Replacements in a nanobody modelled against a polyhydroxyalkanoic acid system protein

The starting design was a nanobody of 118 residues, set with its three CDR loops and part of its framework against a polyhydroxyalkanoic acid system family protein from Myxococcota. Every structure and every statement about binding here came from computation, and nothing was measured. Residues are numbered sequentially along each chain, without an antibody numbering scheme.

Target sequence: MKYSVKHGLADTSRVRLVVEKAYSAYEERLRDYRPSIDWTGDQQAKIGFTVMSQSVSAELEFDEQELRIDGKVPFLFRPFQGKIESVLGREMDKWLEKARNGEI

Starting design: QVQLVESGGGLVQAGGSLRLSCAASGSDVTPDVMGWYRQAPGKQRDFLAVINTVGQIKYADSVKGRFTISRDNAKNTAYLQMNSLKVEDTAVYYCAAIYIGYEIPLYWGQGTQVTVSS

A model of the two together, with the target as the first chain:
Amino acid sequence: MKYSVKHGLADTSRVRLVVEKAYSAYEERLRDYRPSIDWTGDQQAKIGFTVMSQSVSAELEFDEQELRIDGKVPFLFRPFQGKIESVLGREMDKWLEKARNGEI
Amino acid sequence: QVQLVESGGGLVQAGGSLRLSCAASGSDVTPDVMGWYRQAPGKQRDFLAVINTVGQIKYADSVKGRFTISRDNAKNTAYLQMNSLKVEDTAVYYCAAIYIGYEIPLYWGQGTQVTVSS
């Protein structure tokens, strides 16, 4: 699964803040999934979690124009890839809109 | 709102069989994935089997060939047929379900005890 969006923010430090705040919000709500984030650079992170004993990881990176997520959908979830992509897109749009509006 | 209720546990002699059921209620939506886990005293919860709405399945190696997962999408129910039971299968058995897109997408049942005597 690959996702990309033009973030519309002033600089990459703003994008990083959005990622950190989104992660914190979901970490609290979804702690049973053992979520993790590992910043591998200022603009790159690995996100992990466990669902139904399946380890899932995705790579997140961003530059001055785009935010990109690259992850593999586990076999049992592949029939739902379209639904998963739609949920991801809606959640990311919500967070980016908050940032563009100065709400974070 | 979503509740999972396991049933069918009990006491059985080694070599015997049991069938567990897990009914999901509190939503008209069919769970996207349902699964079975177990936890023996003093041990971590172990994965056993999962099934999605289109009938794709994964088993843990430890139960492959002895346990069979199935589901009835119309009843929002998953089943675990357990054959050739061993004393080592003694545990509390838990059902789990995933509803993709929900605010809280993963739900657990309260568990049902399975005891295998020699």
């Amino acid at each position: 699964m690959k996702y990309s969006v033009k973030h519309g923010l002033a600089d990459t430090s703003r994008v990083r803040l959005v990622v950190e705040k989104a992660y914190s919000a979901y970490e609290e709500r979804l702690r049973d999934y053992r979520p993790s984030i590992d910043w591998t650079g200022d603009q790159q992170a690995k996100i992990g979690f466990t669902v139904m004993s399946q380890s899932v990881s995705a790579e997140l990176e961003f530059d001055e124009q785009e935010l990109r997520i690259d992850g593999k959908v586990p076999f049992l979830f592949r029939p739902f890839q379209g639904k998963i992509e739609s949920v991801l897109g809606r959640e990311m749009d919500k967070w980016l809109e908050k940032a563009r509006n100065g709400e974070i | 709102q979503v509740q999972l209720v396991e049933s069918g546990g009990g006491l059985v002699q080694a070599g015997g069989s049991l069938r567990l059921s897990c009914a999901a209620s509190g939503s008209d939506v069919t769970p996207d994935v349902m699964g079975w886990y177990r936890q023996a005293p003093g041990k971590q919860r172990d994965f056993l089997a999962v099934i999605n709405t289109v009938g794709q399945i994964k088993y843990a190696d430890s139960v492959k060939g002895r346990f069979t997962i199935s589901r009835d999408n119309a009843k929002n129910t998953a089943y675990l047929q357990m054959n050739s039971l061993k004393v080592e299968d003694t545990a509390v058995y838990y059902c789990a379900a995933i509803y993709i897109g929900y605010e809280i997408p993963l739900y657990w049942g309260q568990g049902t005890q399975v005891t295998v005597s020699s």

The binder's V33, Y37, V50 and I98 gathered around the target's M52, and Y37 hydrogen bonded to its backbone. CDR2 lay along the target's F75, L76, P79 and F80, while I100 of CDR3 rested on the target's F77, F80, K83 and I84. Salt bridges joined binder D32 to target K83 and binder E103 to target R29. Each variant was built on and compared with the best design so far, called the reference. Replacements always name binder residues.

The first variant combined G35→Q in CDR1 with A96→R and I98→L in CDR3. G35 and A96 had only grazed the target's M52, while I98 had packed on its V51, M52 and F77. Predicted binding went down. L98 kept those partners, and Q35 and R96 both reached M52, with Q35 bonding to its backbone. However, the binder's Y37 and V50 lost their hold on M52, suggesting that the longer side chains crowded an already occupied site.

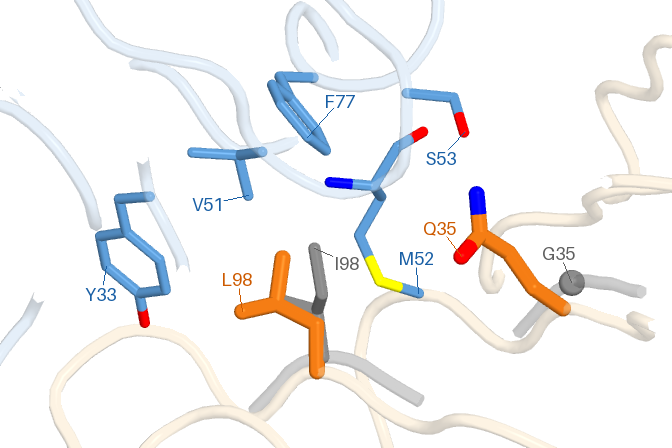
I98→L and G35→Q near target V51, M52 and F77, with old side chains gray, new ones orange and target residues blue. Here and below, any dashes link polar atoms that lie close in one sampled model; the discussion ignores those that don't recur across predictions.

Consider E103→Q, at the CDR3 glutamate that had packed and paired with the target's R29. It left predicted binding about where it was. Q103 gave up the salt bridge and made a backbone hydrogen bond to R29, so the charge pair seemed dispensable. The starting design remained the reference.

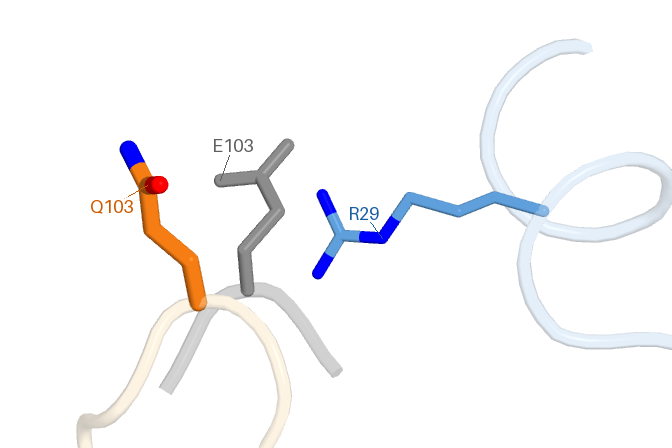
E103→Q beside target R29.

Next came I98→P, E103→G and P105→M, all in CDR3. I98 had lain on the target's V51, M52 and F77, E103 on R29, and P105 on Y33. With these, the binder was expected to bind less tightly. P98 kept the same neighbors, G103 merely brushed the target's V87 and R90, and M105 made a backbone hydrogen bond to Y33. Moving proline and adding glycine may have disturbed the loop's shape.

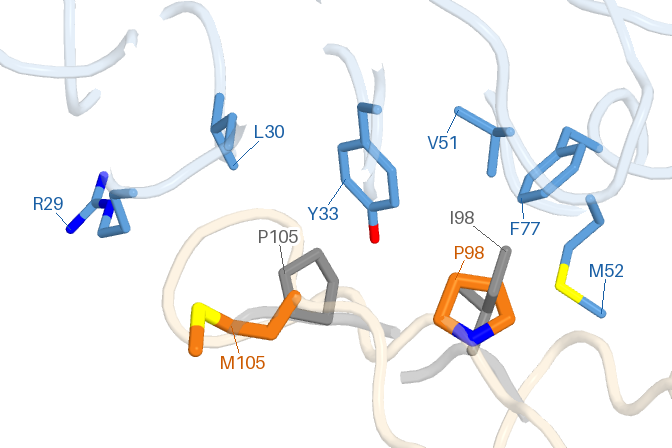
I98→P and P105→M with target R29, L30, Y33, V51, M52 and F77.

K58→R altered a CDR2 lysine that had packed on and hydrogen bonded to the target's Q54. Predicted binding stayed put, as did the reference. R58 still lay against Q54 without the hydrogen bond, and binder Y37 lost its bond to the backbone of target M52. Neither bond appeared decisive in this setting.

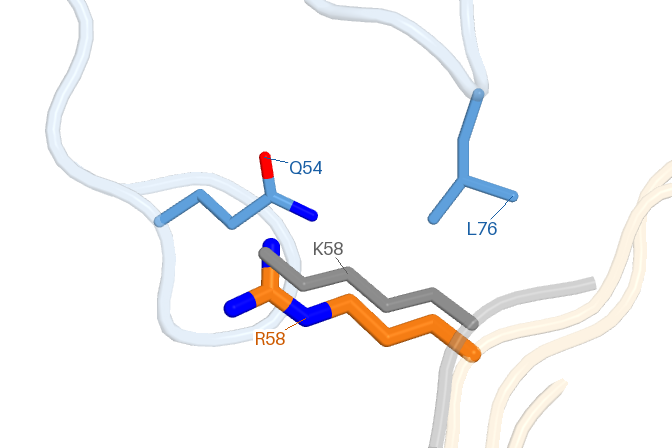
K58→R with target Q54 and L76.

Consider D32→N in CDR1 together with V50→F and T53→E in CDR2. Binder D32 had touched the target's F80 and paired with K83, V50 had packed on M52 and L76, and T53 had skimmed F80. The combination worsened predicted binding. All three new residues packed on those hydrophobic partners, but the salt bridge and binder Y37's hydrogen bond disappeared. A bulky ring at position 50 or a charge against the target's F80 could have been responsible.

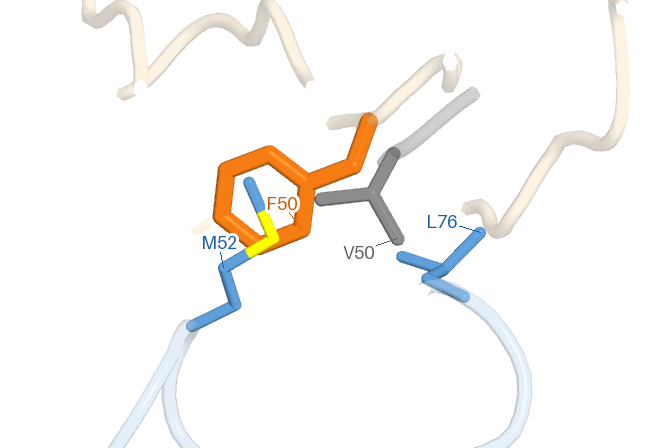
V50→F beside target M52 and L76.

Another variant carried T53→S, E103→S and L106→F. T53 had been at the edge of the target's F80, E103 had paired with R29, and L106 had met Y33 through packing and a backbone hydrogen bond. The binder was now expected to bind more tightly, and this became the reference. Both serines made only slight contact, while F106 lost the hydrogen bond but packed on the target's L30 as well as Y33. Binder G101 and W108 gained hydrogen bonds to target R90 and D32 respectively, and binder F47 reached M52, although I100 left F77. The ring plausibly covered more hydrophobic surface than leucine, but the credit belonged to the three replacements jointly.

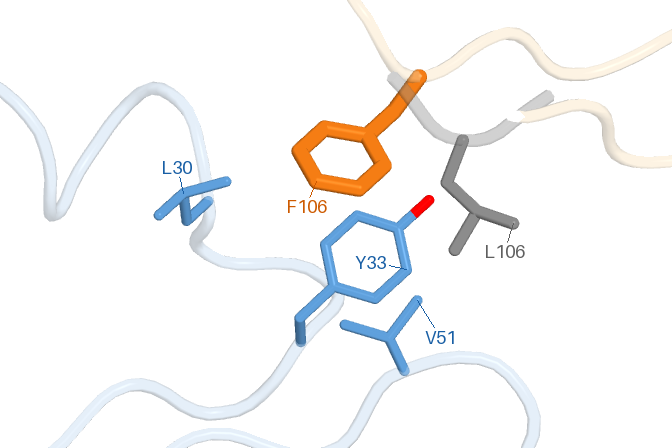
L106→F with target L30, Y33 and V51.

G35→A, S53→E and F106→L followed. The binder's G35 and S53 had lightly touched the target's M52 and F80 respectively, and F106 had covered L30 and Y33. Predicted binding fell. A35 packed on M52 and E53 on F80, L106 exchanged L30 for the target's D32, and binder Y37 lost its hydrogen bond. The result fitted a preference for the ring at 106, though enlarging position 35 and putting glutamate at 53 had each featured in an earlier setback too.

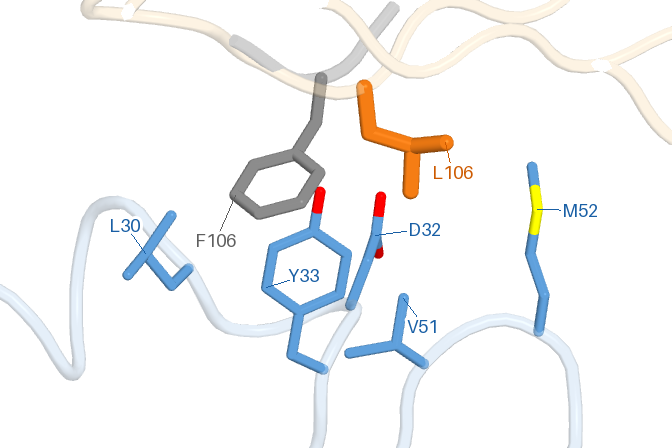
F106→L with target L30, D32, Y33, V51 and M52.

Consider P105→D, at a CDR3 proline that had no consistent contact with the target in this reference. It made predicted binding far worse. The variant could not be placed on the target with confidence, so there were no contacts to explain the loss. Removing proline's backbone restraint or adding negative charge might have unsettled this version of the loop.

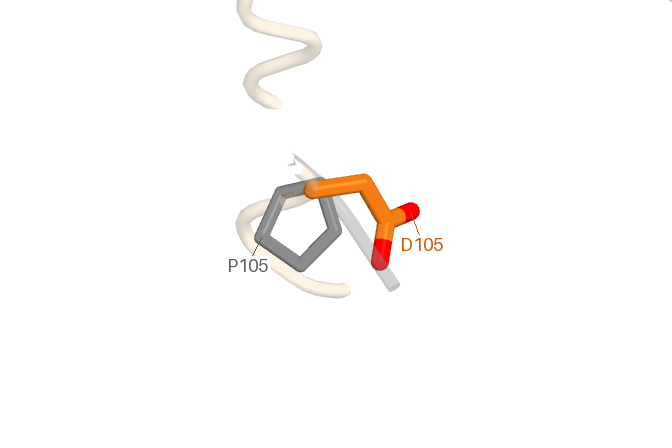
P105→D, with the variant laid onto the earlier design's pose and no target residue close enough to draw.

V33→I lengthened a CDR1 side chain that had packed on the target's M52 and F77. With it, the binder was expected to bind about as tightly, and the reference was unchanged. I33 kept both partners and added the target's F80. There seemed to be room for the extra carbon, but little reward for it.

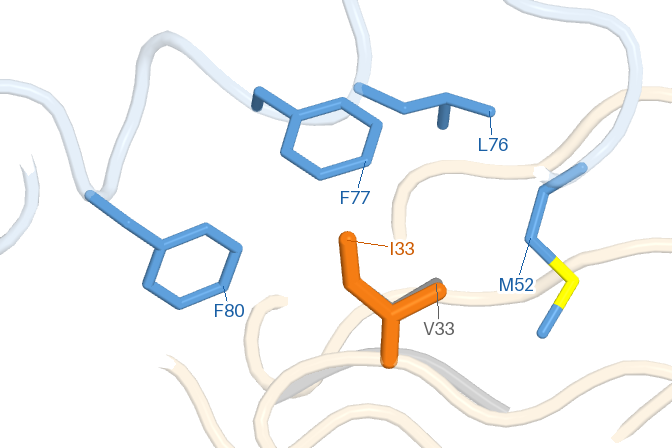
V33→I among target M52, L76, F77 and F80.

The next variant joined D28→T and D32→N in CDR1 to I98→V. D28 had made no lasting contact, binder D32 had met the target's F80 and K83, and I98 had packed on M52 and F77. Predicted binding went up, making this the reference. T28 stayed clear of the target, N32 kept F80 without the salt bridge, and V98 touched its neighbors only lightly. Binder I100 regained the target's F77, and Y102 packed on R90 and took over the backbone hydrogen bond from G101, while F106 slipped off L30. The smaller valine may have let CDR3 settle differently, or shedding negative charge may have helped.

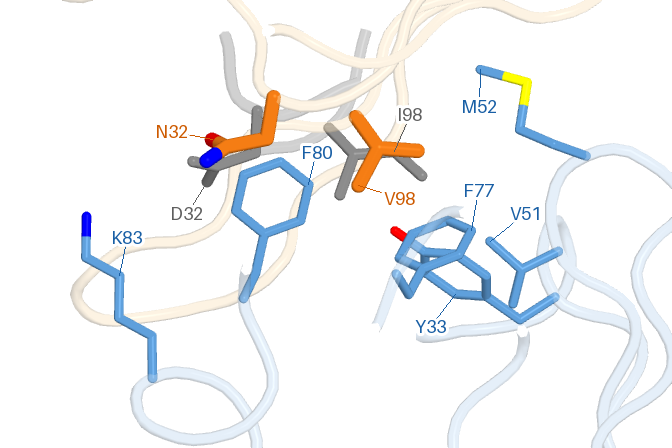
I98→V and D32→N with target Y33, V51, M52, F77, F80 and K83.

Consider N32→V, A96→Y and G101→L. N32 had rested on the target's F80, A96 by now packed on M52, and G101 had grazed V87 and R90. Together they sharply worsened predicted binding. V32 and Y96 kept the old partners and L101 made a backbone hydrogen bond to R90. Elsewhere, binder I100 and Y102 stopped packing on the target's F77 and R90 respectively, and I104 lost a backbone hydrogen bond to Y33. Added bulk, perhaps the tyrosine beside M52, may have displaced CDR3.

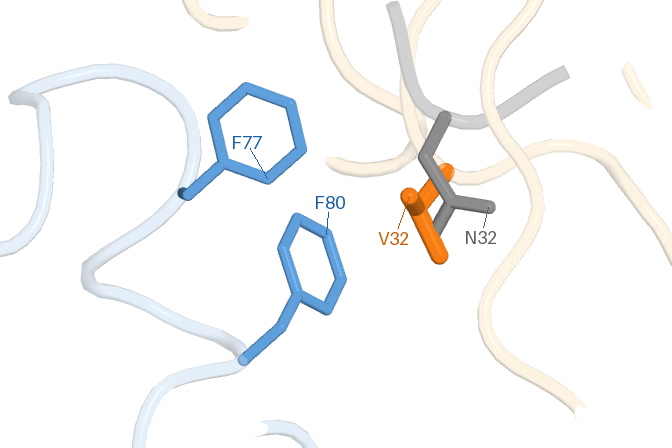
N32→V beside target F77 and F80.

V50→F was then combined with Q56→V and A97→L. V50 had packed on the target's M52 and L76, Q56 had lain on F75, and A97 had just reached M52. The binder was expected to bind much less tightly. The new residues kept the same partners, yet binder Y102 came away from the target's R90 and I104 lost its bond to Y33. Larger side chains near M52 may again have shifted the loop. Both variants containing F50 had fared worse, though neither tested it alone.

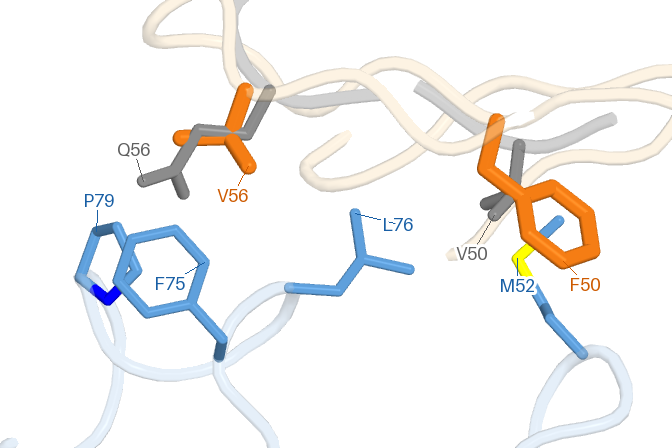
V50→F and Q56→V with target M52, F75, L76 and P79.

P105→D was tried on the current reference, where the proline lightly touched the target's Y33. Predicted binding rose, and the variant became the reference. D105 itself made no steady contact. Binder F106 regained the target's L30 while leaving D32 and M52, W108 packed on Y33, and I104 lost its bond to Y33. The benefit was therefore probably indirect, through the shape of the loop. The same replacement had been very damaging before D28→T, D32→N and I98→V were present, a reversal the contacts did not explain.

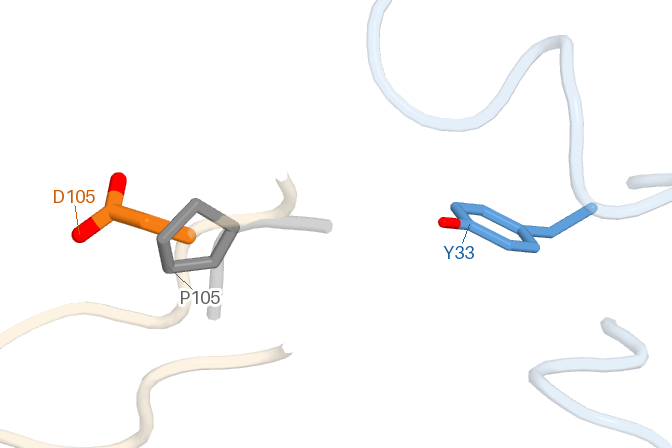
P105→D near target Y33.

Consider G101→Y, at a CDR3 glycine that had skimmed the target's K83, V87 and R90. It left predicted binding essentially alone and was not carried forward. The tyrosine touched the same residues just as lightly, suggesting that this position had space for a ring but no pocket to receive it.

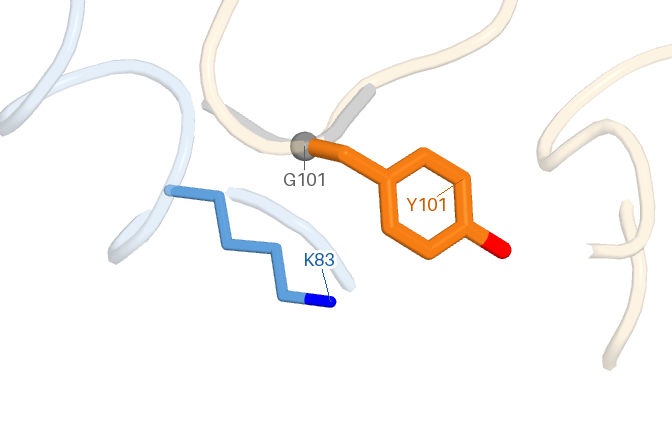
G101→Y near target K83.

V33→L, N52→V and F106→Y came together. V33 had packed on the target's M52 and F77, and F106 on L30, Y33 and V51. N52 had touched L76 and F80 and hydrogen bonded to the backbone of L76. With these replacements, the binder was expected to bind far less tightly. L33 added F80, V52 kept its packing without the hydrogen bond, and Y106 lost V51. The binder's Y37, V50 and V98 also stopped packing on M52, L76 and F77 respectively. Valine's side chain cannot hydrogen bond, which made N52→V a reasonable but unproven suspect.

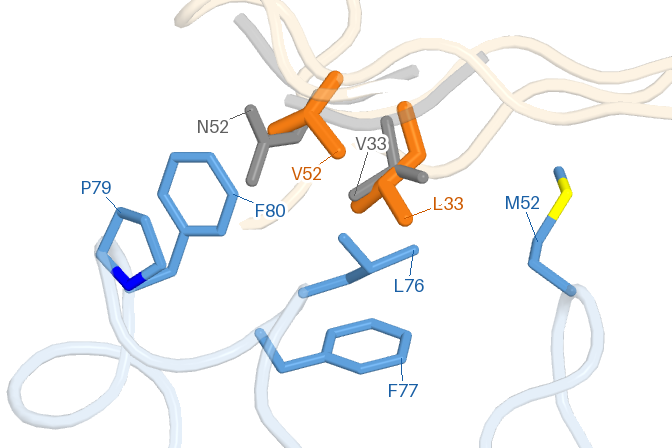
V33→L and N52→V with target M52, L76, F77, P79 and F80.

N32→D restored the original aspartate where asparagine had packed on the target's F80. Predicted binding held steady, and the reference kept N32. The aspartate also lay on F80 but did not remake the salt bridge to K83, so charge here seemed to matter little in this background.

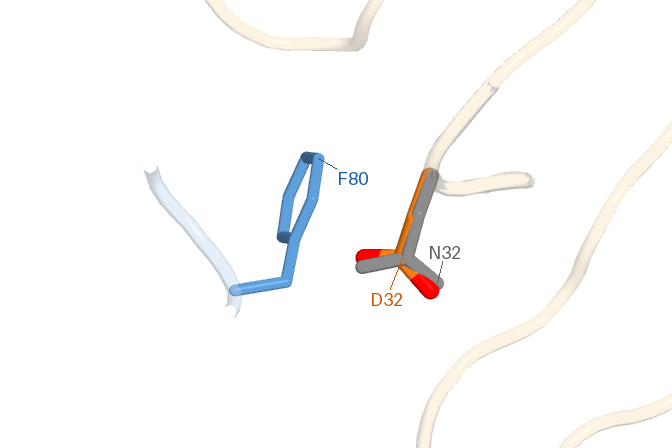
N32→D beside target F80.

Consider V29→F, V98→I and Y102→R. V29 in CDR1 had no regular contact, V98 had packed on the target's M52 and F77, and Y102 had lain on R90 and made a backbone hydrogen bond to it. Predicted binding became far worse. No reliable pose emerged, so the cause remained uncertain. An arginine facing the target's R90 could have been repelled, but the other replacements may have contributed.

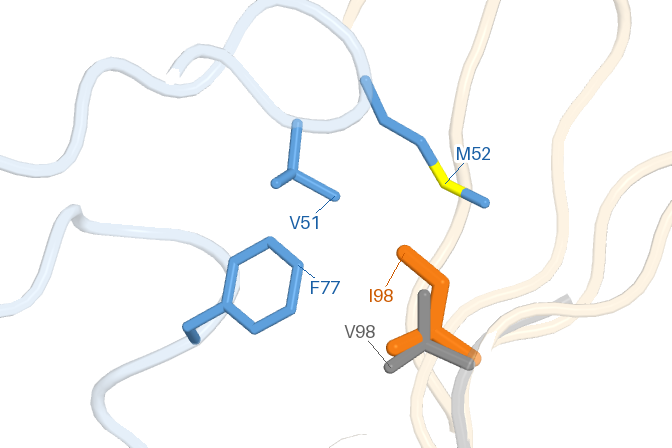
V98→I near target V51, M52 and F77, with the variant laid onto the earlier design's pose.

The best design overall carried D28→T, D32→N, T53→S, I98→V, E103→S, P105→D and L106→F. It was predicted to bind far better than the starting design, with a confidently modelled interface.

Final design: QVQLVESGGGLVQAGGSLRLSCAASGSTVTPNVMGWYRQAPGKQRDFLAVINSVGQIKYADSVKGRFTISRDNAKNTAYLQMNSLKVEDTAVYYCAAVYIGYSIDFYWGQGTQVTVSS

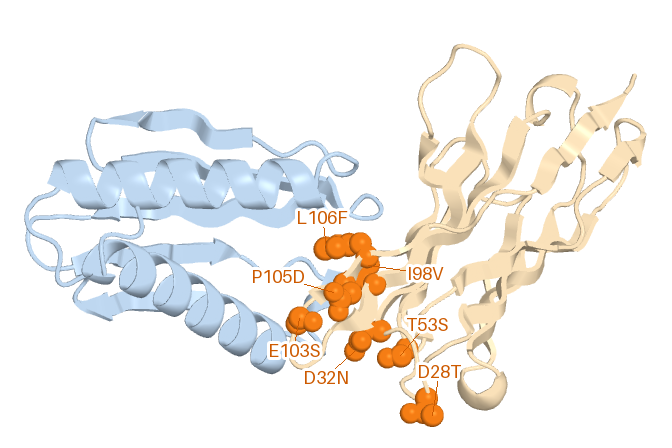
The whole final complex, with the target pale blue, the binder pale orange and side chains that differ from the start as orange spheres.

The predictions favored a close hydrophobic fit around the target's M52, L76, F77 and F80. Binder positions 33, 50 and 98 suited modest aliphatic side chains, alongside aromatic Y37 and F47 and isoleucine at 100. The favored design also kept N52 bonded to the target's backbone, V54 on P79, Q56 on F75 and K58 bonded to the target's S53. Farther along, it placed Y102 against the target's R90, I104 on I84 and V87, F106 on L30, Y33 and V51, and W108 on the target's D32 and Y33. Neither original salt bridge appeared necessary.

The predictions disfavored combinations that enlarged binder positions 35, 50, 96 or 97 around the target's M52, put glutamate at 53, removed the amide at 52 or set arginine at 102, although none of these was tested alone. Extra reach at 33 or bulk at 101 brought no predicted gain. Aspartate at 105 was favored only with the final residues at 28, 32 and 98 already in place, so its value should be judged afresh in any other background.